# Reshaping a nanobody against nucleoside 2-deoxyribosyltransferase

The surface this nanobody covers is a helix rich in charged residues, together with the neighboring strands and loops. It belongs to nucleoside 2-deoxyribosyltransferase from a Caldilineaceae bacterium.

Target sequence: MPMQNIAICGSMTFIEQMRALCNELEAKGHRVFLPQDDEFDYQMRNAEAQIARKQKYIDDHLTKIRMSDAVLIANYDKHGVAGYIGPNTLMEMAFAYALGKEIWLLHAPGAQACQVEVLGLQPTVLEGFLQHLPNK

Starting nanobody: QVQLQESGGGLVQAGGSLRLSCAASAAILKNYFIGWYRQAPGKERAAAAAATLSGGNIAADSVKGRFTISRDNAKNTVYLQMNSLKPEDTAVYYCAAFHGRRPGGDYWGQGTQVTVSS

All structures here are modelled, and their effects on binding are predicted rather than measured. Numbering runs sequentially along each chain, without an antibody scheme. Each variant changes the best binder so far, called the parent, and is compared with it.

## 1. Positions 54 and 101

Changing S to D at position 54 and R to Y at position 101 appears to impair predicted binding severely. In the parent, both residues engage the target's D59, S54 by a hydrogen bond and R101 by a salt bridge. The variant has no reliable pose, perhaps because it sets an acid beside D59 while removing a positive charge. The parent stays.

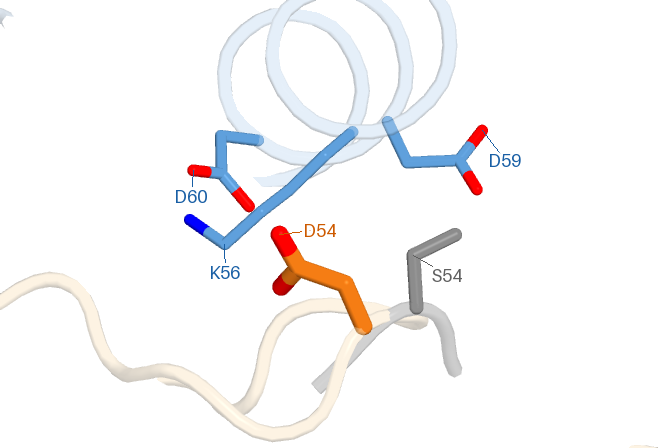
S to D at position 54, overlaid on the parent's pose near target K56, D59 and D60, with the old side chain gray, the new one orange and target residues blue. Only one of the repeated predictions is pictured each time, with dashes for its possible hydrogen bonds; only those that persist from model to model count as bonds in the text.

## 2. Positions 56 and 98

After G to S at position 56 and F to I at position 98, predicted binding deteriorates. S56 gains a hydrogen bond to target D60, but I98 only grazes target R66, where phenylalanine packed. Contacts shift elsewhere too, and binder R45 loses its backbone hydrogen bond to target N5. The losses seem to outweigh the gains, and neither change is kept.

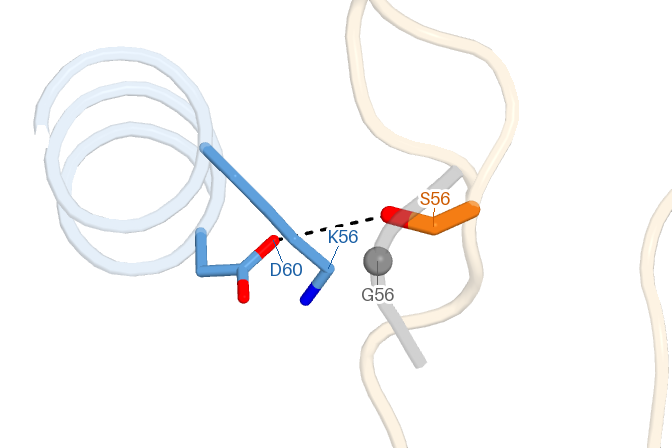
G to S at position 56, with target K56 and D60.

## 3. Positions 98 and 100

With F to L at position 98 and G to L at position 100, the modelled interface is plausibly more stable. L98 still packs against target R66. L100 packs against target L62 and T63, where glycine offered almost nothing. This added nonpolar contact may outweigh the loss of binder R101's salt bridge to target D59, though neither leucine is tested alone. This variant becomes the parent.

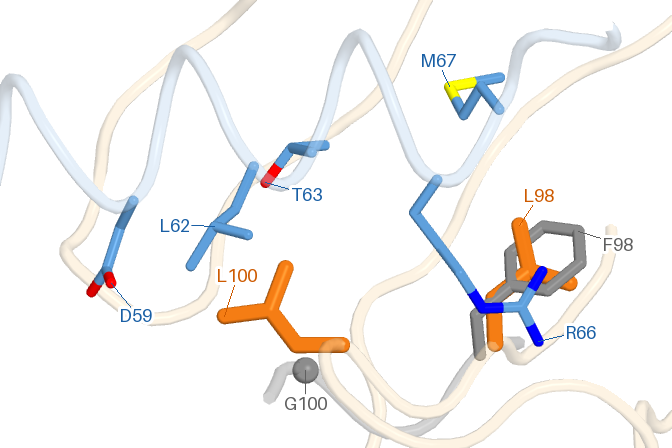
F to L at position 98 and G to L at position 100, near target L62, T63 and R66.

## 4. Positions 57 and 102

Changing N to T at position 57 and R to Y at position 102 appears to weaken predicted binding. Neither residue at 57 makes a lasting contact, while Y102 loses the backbone hydrogen bond that R102 made with target R66. Since that bond involves the main chain, a shift in the binder's CDR3 loop may be responsible. The parent stands.

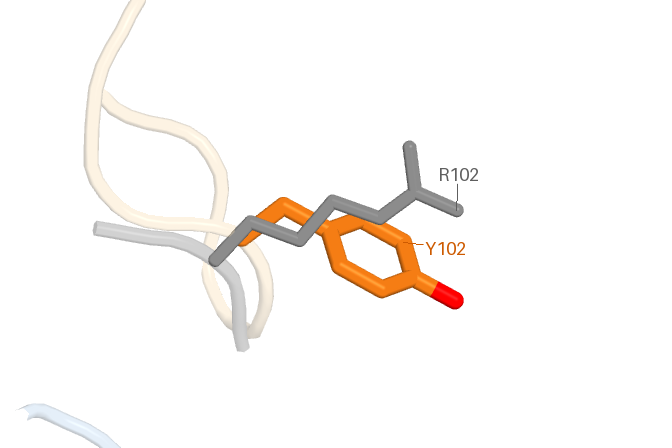
R to Y at position 102, with no target residue close enough to draw.

## 5. Positions 100 and 101

Predicted binding declines after L to K at position 100 and R to Q at position 101. K100 merely brushes target L62, giving up leucine's packing there and on T63. Q101, like arginine, hardly reaches target L99. A charged tip probably suits this largely nonpolar spot poorly, and the changes are dropped.

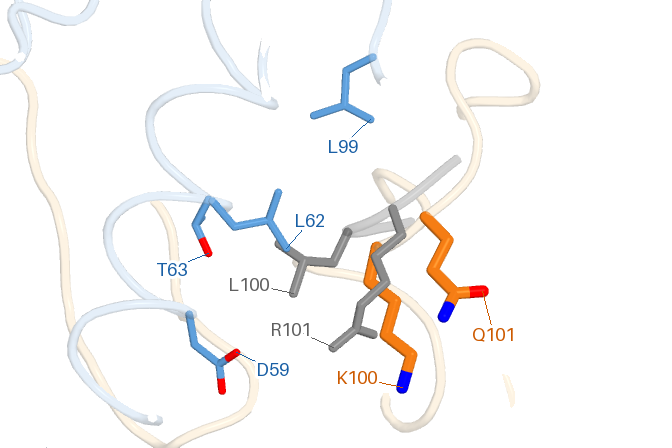
L to K at position 100 and R to Q at position 101, near target L62, T63 and L99.

## 6. Positions 54 and 100

After S to L at position 54 and L to E at position 100, the modelled interface is plausibly far less stable. No dependable pose emerges. In the parent, S54 lies against target D59, where leucine may be too bulky and greasy. Glutamate, meanwhile, would put a charge where L100 packs on target L62 and T63. The parent is retained.

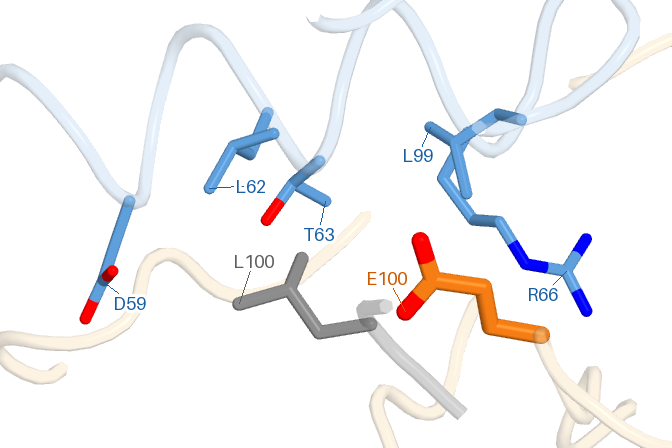
L to E at position 100, overlaid on the parent's pose near target D59, L62 and T63.

## 7. Positions 98 and 106

Changing L to Y at position 98 and D to V at position 106 appears to impair predicted binding. Y98 keeps the packing on target R66, but V106 cannot replace aspartate's salt bridge to that arginine and makes no lasting contact. The missing charge pair is the likelier cause. Neither change carries forward.

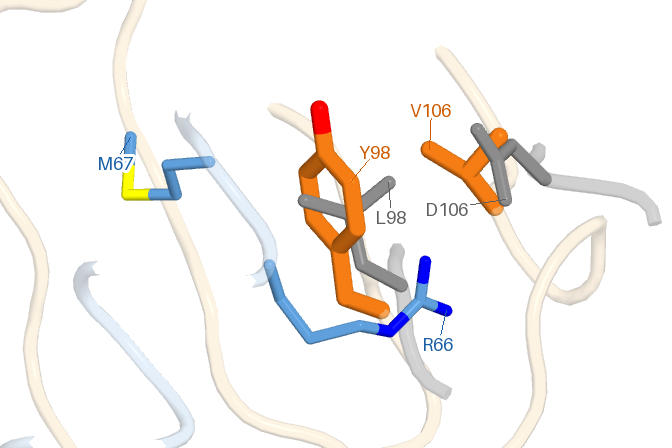
L to Y at position 98 and D to V at position 106, with target R66 and M67.

## 8. Positions 59 and 101

Following A to F at position 59 and R to F at position 101, predicted binding improves. F59, like alanine, only skims target F33. F101 packs against target F95, whereas arginine just grazed target L99, and binder L100 now reaches F95 too. A small hydrophobic cluster is a plausible explanation, although the two changes are not separated. Both enter the new parent.

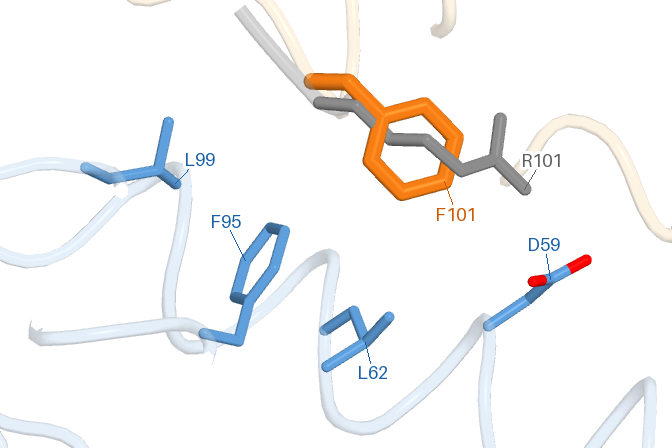
R to F at position 101, near target L62, F95 and L99.

## 9. Positions 57 and 106

With N to E at position 57 and D to G at position 106, the modelled interface is plausibly much less stable. The variant cannot be placed with confidence. N57 had only a glancing contact with target Q36, whereas D106 formed the salt bridge to target R66. Glycine removes that charge and may also loosen the loop. The parent remains.

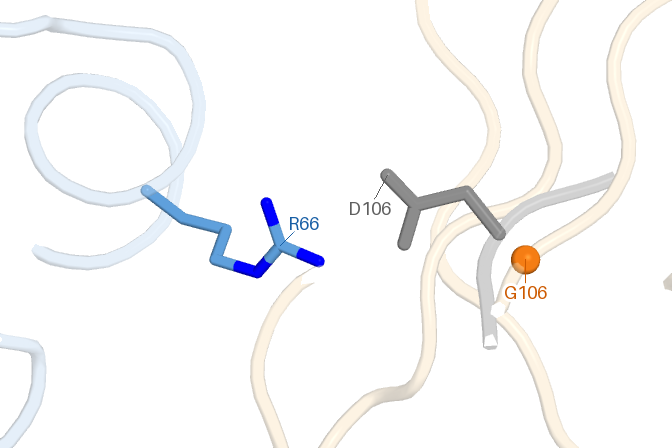
D to G at position 106, overlaid on the parent's pose beside target R66.

## 10. Positions 55 and 106

Changing G to D at position 55 and D to W at position 106 appears to impair predicted binding greatly. Again the pose is unresolved. Tryptophan cannot form the salt bridge with target R66, and aspartate may crowd the spot where G55 skimmed target K56. Both changes are discarded.

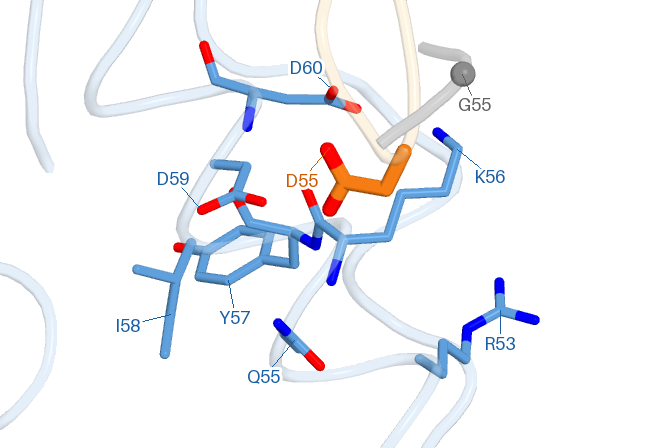
G to D at position 55, overlaid on the parent's pose near target K56, D59 and D60.

## 11. Positions 58 and 101

Predicted binding deteriorates sharply after I to S at position 58 and F to Y at position 101. No convincing pose is found. Serine is probably too small to replace isoleucine's packing on target D60, T63 and K64, and tyrosine adds a polar hydroxyl to the ring that met target F95. The parent is kept.

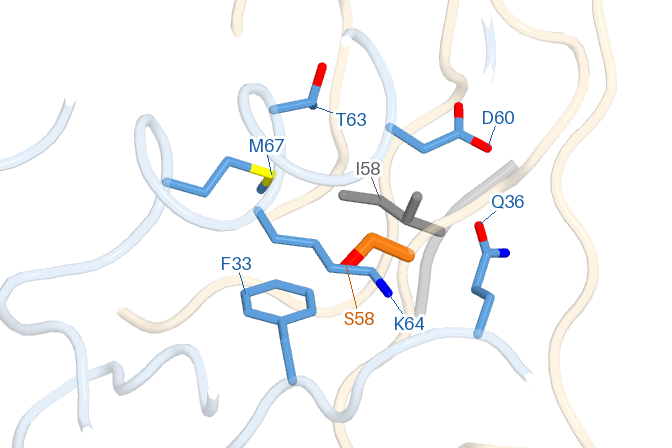
I to S at position 58, overlaid on the parent's pose near target D60, T63 and K64.

## 12. Positions 56 and 100

After G to E at position 56 and L to R at position 100, the modelled interface is plausibly far less stable. Both new residues form salt bridges, E56 with target K56 and R100 with target D59. However, E56 also lies near the like-charged target D60, and leucine's packing disappears. Binder S54 loses its hold on target D59, and binder F101 moves from target F95 to L62. The new charge pairs apparently cannot repay these losses, so the parent stays.

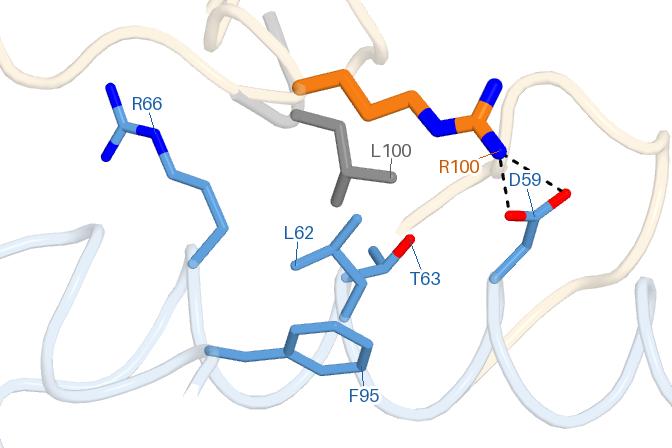
L to R at position 100, near target D59, L62 and F95.

## 13. Positions 33 and 100

Changing F to I at position 33 and L to I at position 100 appears to reduce predicted binding. I33 keeps target T63 but loses R66 and M67, and I100 packs only on target L62. Binder F101 also leaves target F95. Isoleucine branches close to the backbone, so shape seems to matter as well as hydrophobicity. Neither change is adopted.

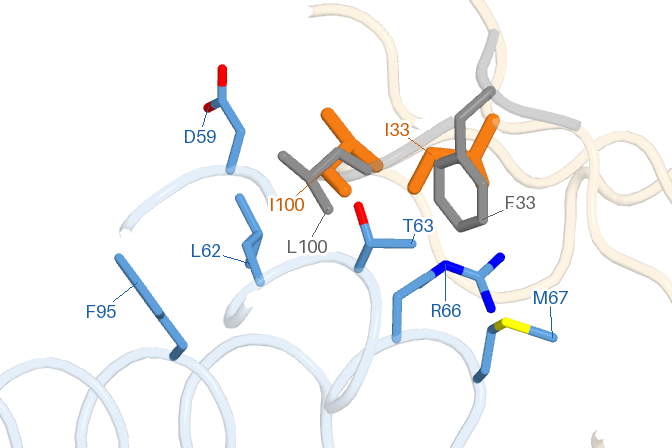
F to I at position 33 and L to I at position 100, near target L62, T63, R66 and M67.

## 14. Positions 35 and 58

Predicted binding falls steeply after G to W at position 35 and I to L at position 58. The model finds no trustworthy pose. G35 sat just within reach of target M67, possibly leaving no room for tryptophan. Leucine may also fit target D60, T63 and K64 less well than isoleucine. The parent holds.

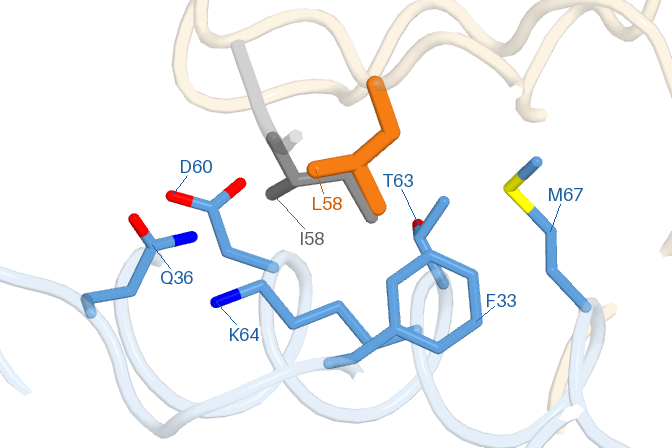
I to L at position 58, near target D60, T63 and K64.

## 15. Positions 52 and 100

With T to H at position 52 and L to W at position 100, the modelled interface is plausibly much less stable. The pose is uncertain. Both original residues packed on target T63, and two larger rings may overcrowd that part of the helix. The parent is unchanged.

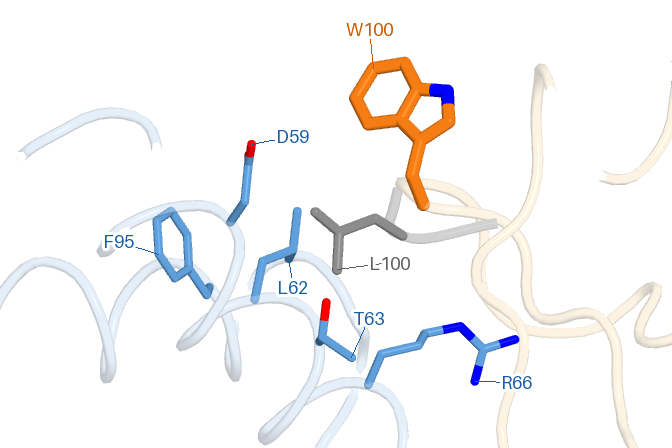
L to W at position 100, near target L62, T63, R66 and F95.

## What the predictions favor

The best design is variant 8, carrying A to F at position 59, F to L at position 98, G to L at position 100 and R to F at position 101. Its modelled interface is confident, and its predicted binding is far better than the starting nanobody's.

Final sequence: QVQLQESGGGLVQAGGSLRLSCAASAAILKNYFIGWYRQAPGKERAAAAAATLSGGNIFADSVKGRFTISRDNAKNTVYLQMNSLKPEDTAVYYCAALHLFRPGGDYWGQGTQVTVSS

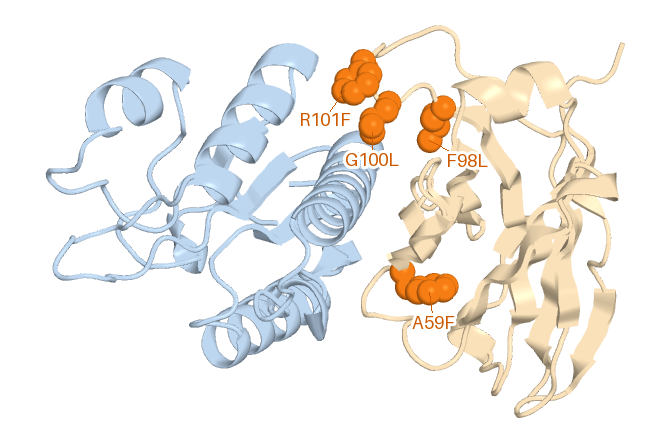
The final complex, with the target pale blue, the binder pale orange and side chains that differ from the start as orange spheres.

Because changes come in pairs, each preference is an inference. The predictions favor nonpolar packing from CDR3: leucine at 100 against target L62, T63, R66 and F95, and phenylalanine at 101 against F95. Target R66 is a hub, receiving packing from binder F33 and L98, backbone hydrogen bonds from H99 and R102, and a salt bridge from D106. In CDR2, they favor a small polar S54 beside target D59, a compact T52 on T63, and I58 against D60, T63 and K64. The binder's framework completes the interface, with Y37 on target M67, R45 and A47 on N5, and D61 on V32.

The predictions argue against charge, extra bulk or early branching at position 100, losing the acid at 106, and enlarging the glycines at 35, 55 and 56. On this charged surface, they favor well-fitted packing over new salt bridges that displace it.